A binder for this site on the HPt domain-containing protein from Candida/Metschnikowiaceae has to cover hydrophobic side chains that lie among the helices, close to exposed acidic ones. Burying the former is favorable, but stripping water from the latter is costly unless they find a polar partner. The starting design is a 94-residue helical minibinder. All structures and binding effects described here are computed, not measured.

Target sequence: MSQEQKEKLEKSGLVEWSVFSELVAMDEDEEEFSKGLCQTFVNQFKETAQEIDDNLKSKNLEKLSSLGHYLKGSAAALGLKSISTQCERIQNYGHRVNFDNFKPEKDVDEETDEFWITLIQDAVNKAKSGFEESKAALDEYFEDEL

Starting binder: SEVEDFVRVLAVRLRKVIPPDAPVALELQAVFAAARPGDDLDDVAREIRGVPVKYGLGDSREDRRNGRAAFREFLRLLVLRRSDEYARLVEAAR

Each trial modifies the current lead, initially the starting design, and is compared with it. Substitutions are always in the binder, and target residues are labelled as such.

## Trial 1

R68→L + R72→W replaces two helix 4 arginines that lie against target M26 and form salt bridges within the target's acidic E28–E30 stretch. The variant is expected to be a far weaker binder. It docks differently, with W72 among target L37, F41 and L78. The new hydrophobic contacts apparently cannot make up for the lost charge pairing.

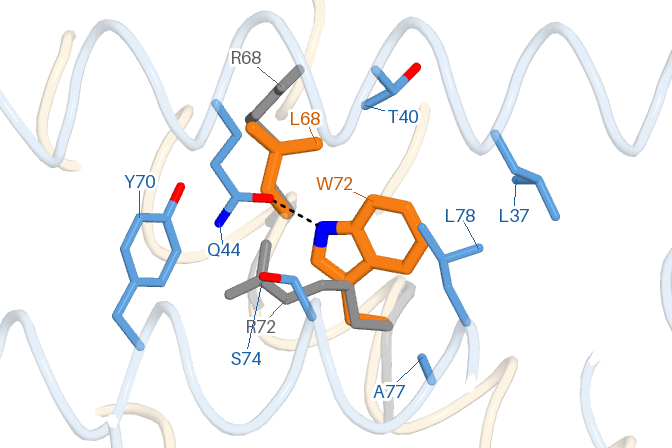
R68→L + R72→W near target L37, Y70 and L78, with the old binder laid onto the new pose, old side chains gray, new ones orange and target residues blue. Throughout, dashed lines are the polar contacts of just the one model drawn; the text follows the consensus of the predictions, so the two can differ.

## Trial 2

R49→S + R72→L + R82→I removes arginines that pair with target E22, D29/E30 and E51, respectively. Predicted binding is greatly reduced. The model finds no reliable placement for the binder, so no single substitution can be blamed.

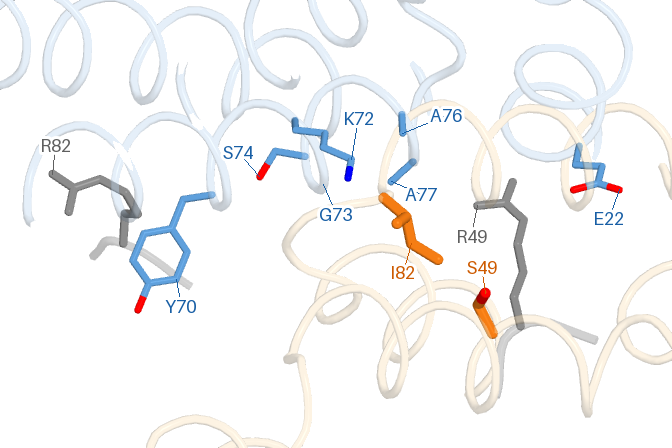
R49→S + R82→I near target E22, Y70 and A77, with the variant laid onto the earlier pose.

## Trial 3

E2→L + L75→R changes one residue away from the interface and one nestled against target L23, F33 and L37. The modelled interface deteriorates sharply. R75 reaches target E22 but leaves F33 and L37, suggesting that a salt bridge is a poor trade for hydrophobic contact here.

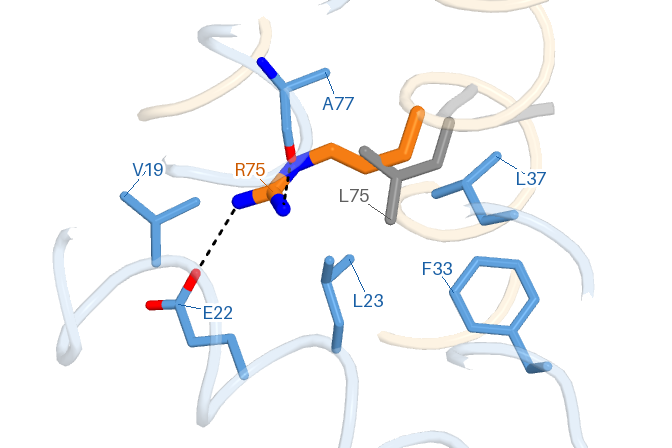
L75→R with target E22, L23, F33 and L37.

## Trial 4

In D40→H + L78→A + R82→I, D40 grazes target H69, L78 rests on target A77, and R82 pairs with target E51. Predicted binding is about unchanged, and the lead stays. A78 makes a backbone hydrogen bond to target S74, while I82 lies against target Q44 and Y70. The E51 salt bridge seems dispensable, or these contacts offset its loss.

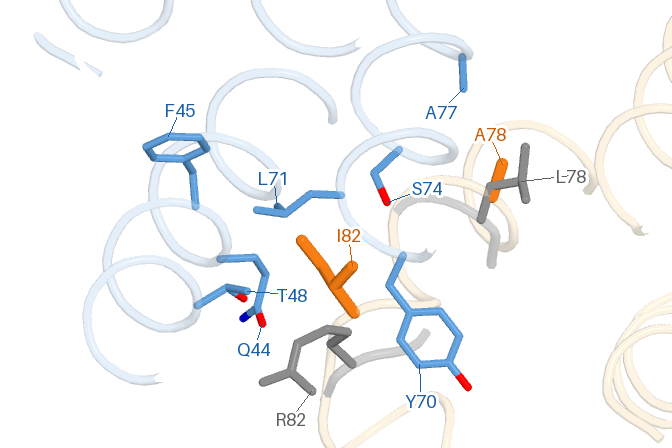
L78→A + R82→I with target Q44, Y70, S74 and A77.

## Trial 5

R49→H + F71→W + L75→W + L80→Q alters the arginine holding target E22 and the A77 backbone, two hydrophobic residues covering target M26, L23 and F33, and a peripheral leucine. The combination is expected to hurt badly. Both tryptophans still meet the target, but W75 misses F33 and H49 disengages. Lost polar anchoring and excess bulk are both plausible causes.

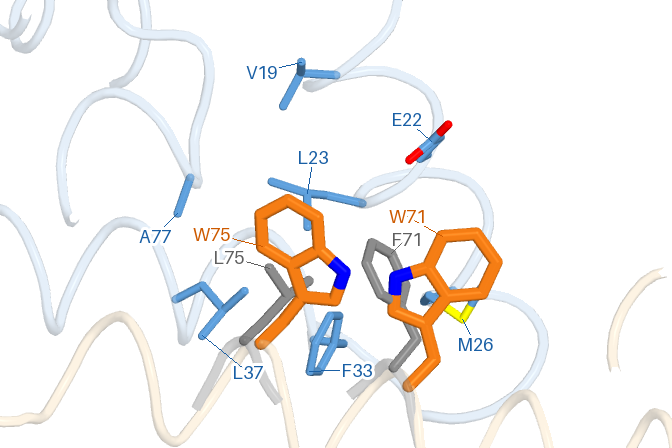
F71→W + L75→W with target L23, M26, F33 and L37.

## Trial 6

R68→D + R76→H replaces partners of target E28/D29 and E30, respectively. This is predicted to impair binding severely, and no dependable docking emerges. An aspartate facing the target's carboxylates would probably be repelled.

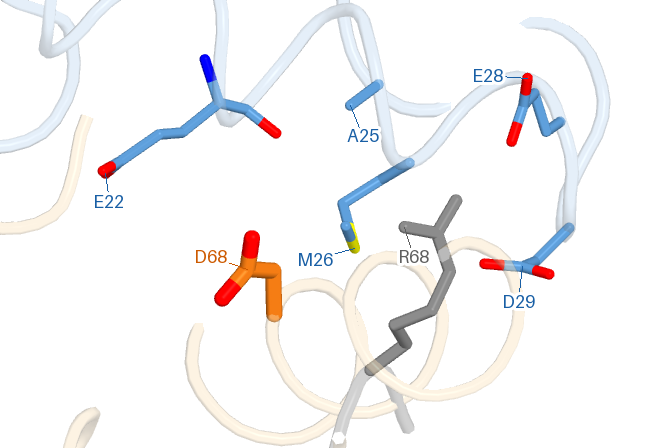
R68→D near target M26, E28 and D29, with the variant laid onto the earlier pose.

## Trial 7

L57→K + L75→M changes a helix 3 residue with no lasting target contact and the leucine against target L23, F33 and L37. The modelled interface improves, and this becomes the current lead. M75 trades F33 for target A77, and binder F71 gains target L23. Flexible methionine may fit better, though K57, still out of contact, could help by bringing positive charge to an acidic target.

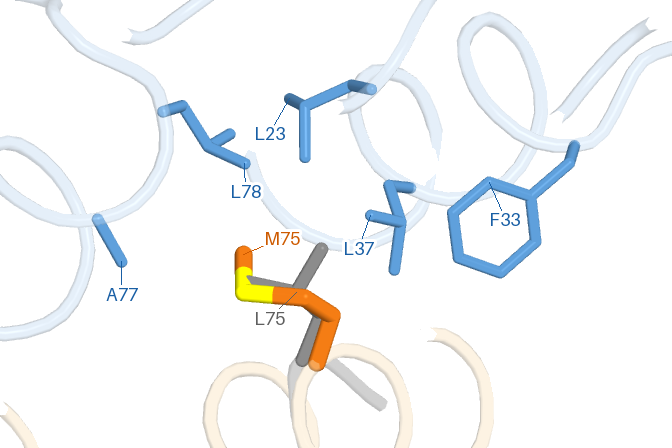
L75→M with target L23, F33, L37 and A77.

## Trial 8

In P52→A + R72→K + R76→E, P52 is off the interface, while both arginines contact target E30 and F33. The result is expected to be a stronger binder, and all three substitutions carry forward. The pose shifts: K72 keeps E30 and F33, E76 disengages, and binder R49 adds a hydrogen bond to the target V19 backbone. Removing a proline may steady helix 3, but that effect is not isolated.

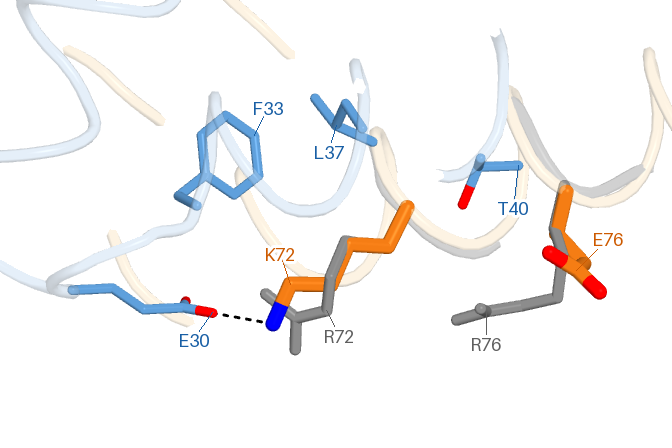
R72→K + R76→E near target E30 and F33, with the old binder laid onto the new pose.

## Trial 9

D42→A + F74→M affects an aspartate that hydrogen-bonds to target H69 and pairs with target K72, plus a phenylalanine skimming target A77. Predicted binding is reduced. M74 is just as marginal as F74, so the likelier cause is that alanine can make neither polar bond.

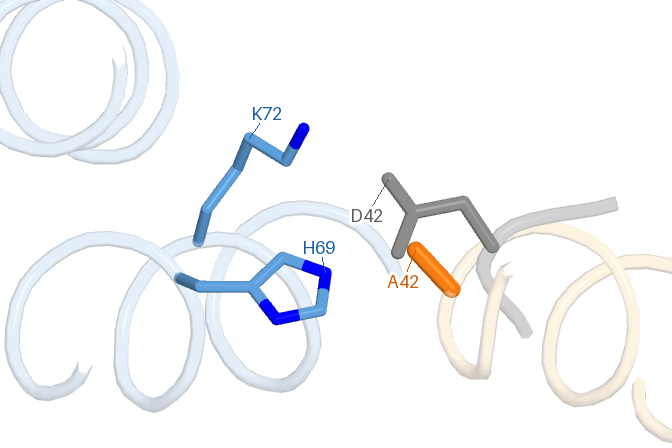
D42→A with target H69 and K72.

## Trial 10

R49→Y + V53→L + K57→R + R64→L changes three helix 3 residues that now touch target E22, along with an arginine paired with target D29. The variant is expected to be a much weaker binder. In a shifted pose, R57 pairs with E22, but Y49 loses the hydrogen bonds to the target backbone and L64 loses contact. A replacement salt bridge apparently does not cover those losses.

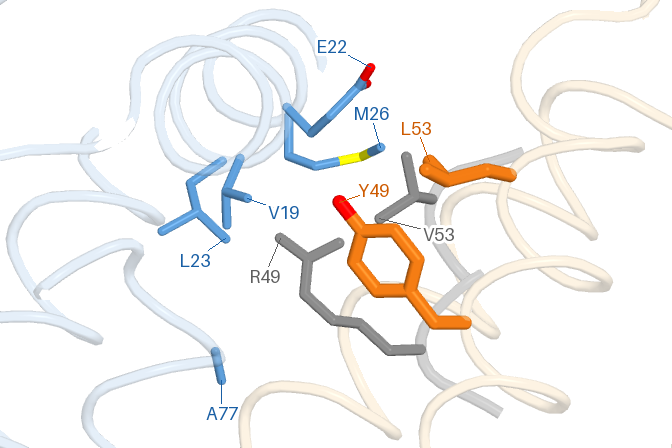
R49→Y + V53→L with target V19, E22 and A77.

## Trial 11

In G56→Y + K72→S + M75→S, G56 brushes target M26, K72 pairs with target E30, and M75 sits against target L37, S74 and L78. The modelled interface deteriorates greatly. The binder moves, and Y56 gains target A25 and M26. However, S72 offers E30 only a hydrogen bond and S75 retains only L37, so the serines probably leave the interface underfilled.

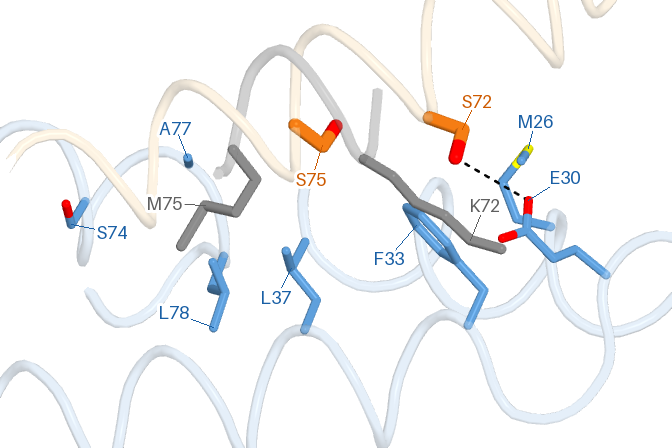
K72→S + M75→S with target E30, F33, L37 and L78.

## Trial 12

R64→D + R81→K replaces the arginines contacting target D29 and Y70, respectively. The pair is predicted to impair binding heavily. K81 keeps Y70, whereas D64 loses contact and the pose shifts. Charge reversal beside D29 is the likelier cause.

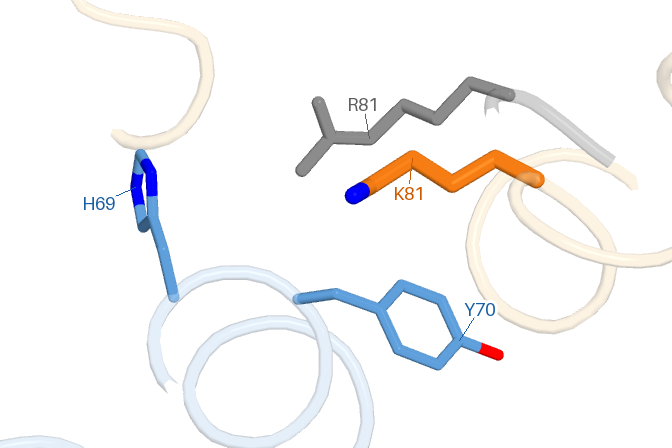
R81→K with target H69 and Y70.

## Trial 13

E2→D + K72→R + M75→F + S83→T changes two residues off the interface, the lysine against target E30 and F33, and the methionine against target L37, S74 and L78. Predicted binding is improved, making this the current lead. R72 keeps the lysine's partners, F75 adds target T40 and A77, and binder R82 gains target E47 and T48. The phenyl ring plausibly fills the hydrophobic patch more completely, although it is not tested alone.

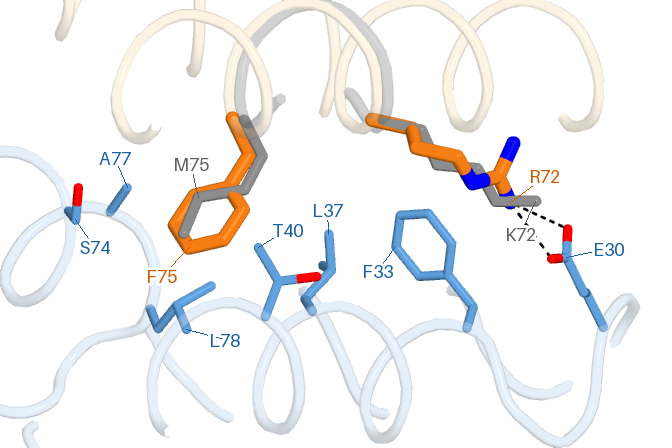
K72→R + M75→F with target E30, F33, L37, T40 and L78.

## Trial 14

D42→K + F74→Y + V79→A + R81→K alters contacts with target H69/K72, A77, T40/Q44 and Y70, respectively. Together they are expected to hurt. Y74 lies more firmly on A77 and K81 keeps Y70, but A79 loses T40 and K42 disengages. Like alanine in trial 9, lysine cannot pair with target K72, which may explain the decline.

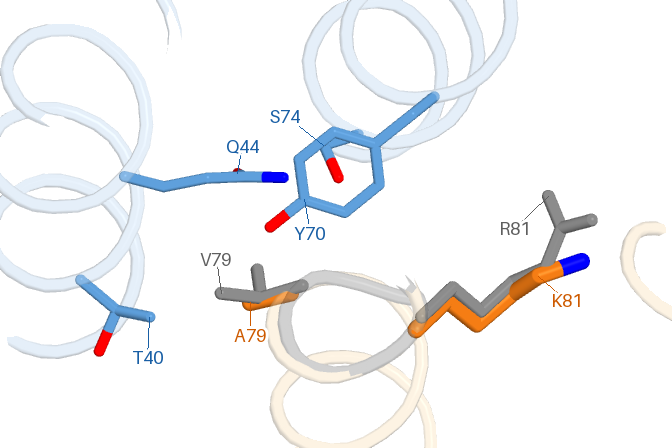
V79→A + R81→K with target T40, Q44 and Y70.

## Trial 15

V53→Q + R82→V replaces a valine against target E22 and an arginine reaching target E47, T48, E51 and Y70. This variant is expected to be a weaker binder. V82 keeps only Y70, Q53 moves to target M26, and binder R49 loses its E22 salt bridge. Since trial 4 tolerates isoleucine at 82, the disturbance around E22 may matter more.

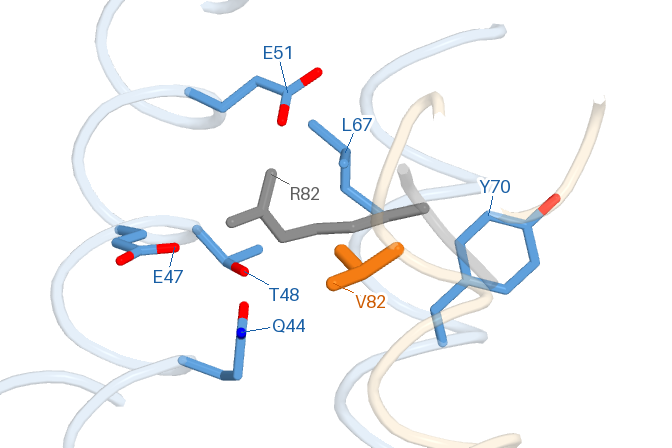
R82→V with target E47, T48, E51 and Y70.

## Trial 16

R49→K + G56→A + R81→H + R82→N changes the anchor to target V19, E22 and A77, the glycine near target M26, and both arginines on target Y70. Predicted binding is reduced. A56 meets M26, and H81 and N82 keep Y70, though the salt bridges at 82 disappear. K49 retains only a nonpolar contact with A77, hinting that this position needs arginine's branched hydrogen-bond donors as well as its charge.

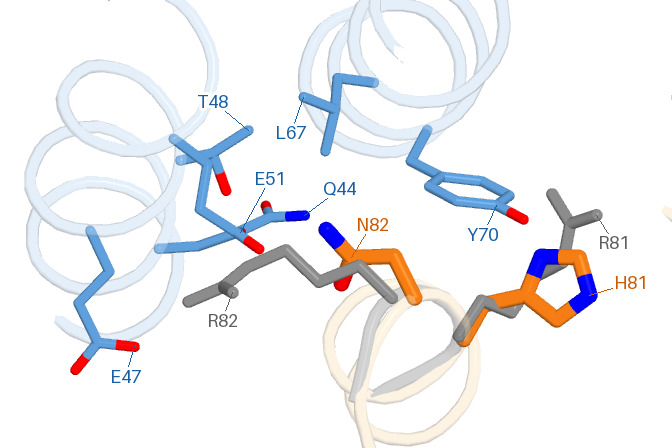
R81→H + R82→N with target E47, E51 and Y70.

## Trial 17

R49→G + R64→E + F75→L replaces the partners of target E22 and D29 and the ring spanning target L37 to L78. The modelled interface deteriorates drastically. The pose shifts, G49 and E64 have no lasting contacts, and L75 touches just target F33 and L37. Any of the three could contribute.

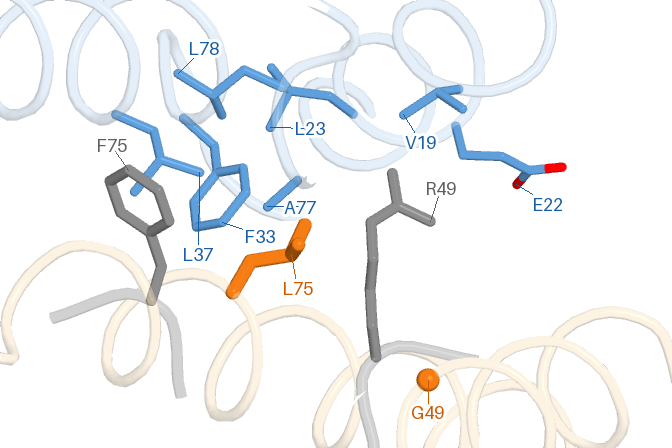
R49→G + F75→L with target E22, F33, L37 and A77.

## Trial 18

R15→K + A69→K + R81→M + R82→G changes two noncontacting residues and the arginines on target Y70, of which R82 also pairs with target E47 and E51. Predicted binding is essentially unchanged, so the lead is kept. M81 maintains the Y70 contact, while G82 gives up the salt bridges. Those bridges may be too exposed to water to add much.

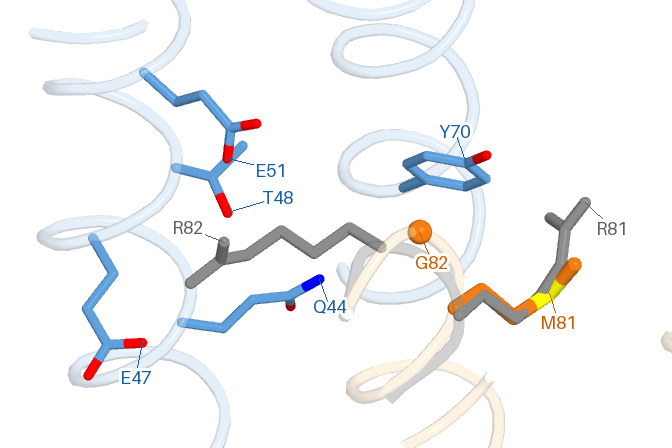
R81→M + R82→G with target E47, E51 and Y70.

## Trial 19

In G56→S + F74→Y + R82→K, the first two positions graze target M26 and A77, and R82 pairs with target E47 and E51. The changes are expected neither to help nor to hurt appreciably, and none is kept. S56 and Y74 make fuller contact, while K82 trades the salt bridges for a hydrogen bond to target S66. These edges of the interface appear permissive.

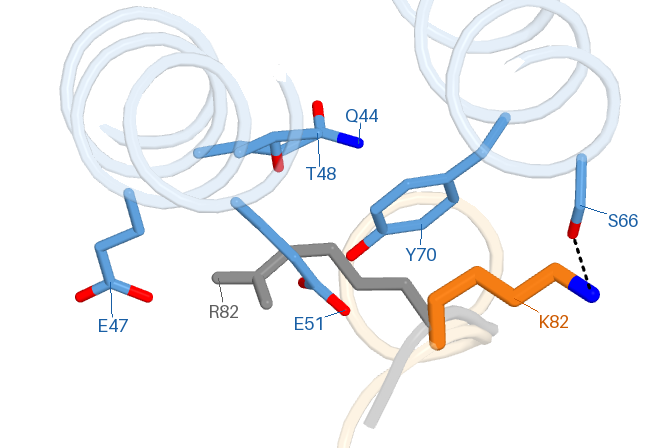
R82→K with target E47, E51, S66 and Y70.

## The resulting design

The best design comes from trial 13. It is expected to be a far stronger binder than the start, and its interface is modelled with confidence. The net changes are E2→D + P52→A + L57→K + L75→F + R76→E + S83→T, with position 72 back to arginine.

Final binder: SDVEDFVRVLAVRLRKVIPPDAPVALELQAVFAAARPGDDLDDVAREIRGVAVKYGKGDSREDRRNGRAAFREFFELLVLRRTDEYARLVEAAR

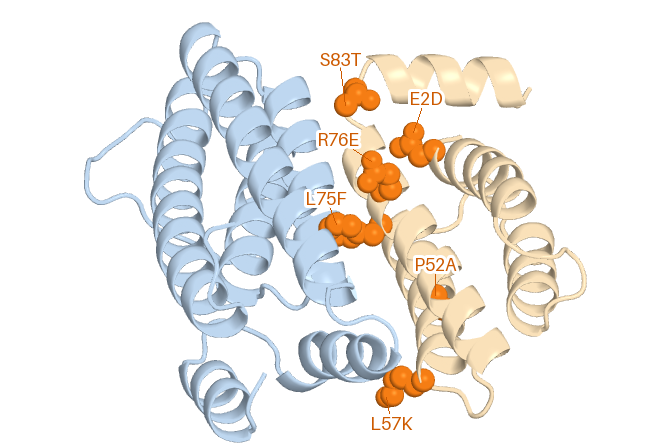
The final complex, with the target pale blue, the binder pale orange and side chains that differ from the start as orange spheres.

## What this target wants

The predictions favor a hydrophobic center on binder helix 4, flanked by complementary charges, although every trial combines substitutions and single-position preferences remain inferences. F71 covers target L23, M26, F33 and L37, F75 spans target L37, T40, A77 and L78, and V79 meets target T40 and Q44. Phenylalanine or methionine appears at 75 in the improved designs, while variants with arginine, serine or tryptophan there fare poorly.

On helix 3, the predictions favor arginine at 49 for target E22 and the nearby backbone, valine beside it at 53, and aspartate at 42 for target H69 and K72. Binder positions 64, 68 and 72 do best with positive side chains facing target D29 and E30, with either arginine or lysine serving at 72. Positions 81 and 82 accept varied side chains, and 76 tolerates glutamate.

The changes to avoid are replacing R49, reversing the charge at 42, 64 or 68, and putting a small or charged residue into the hydrophobic center.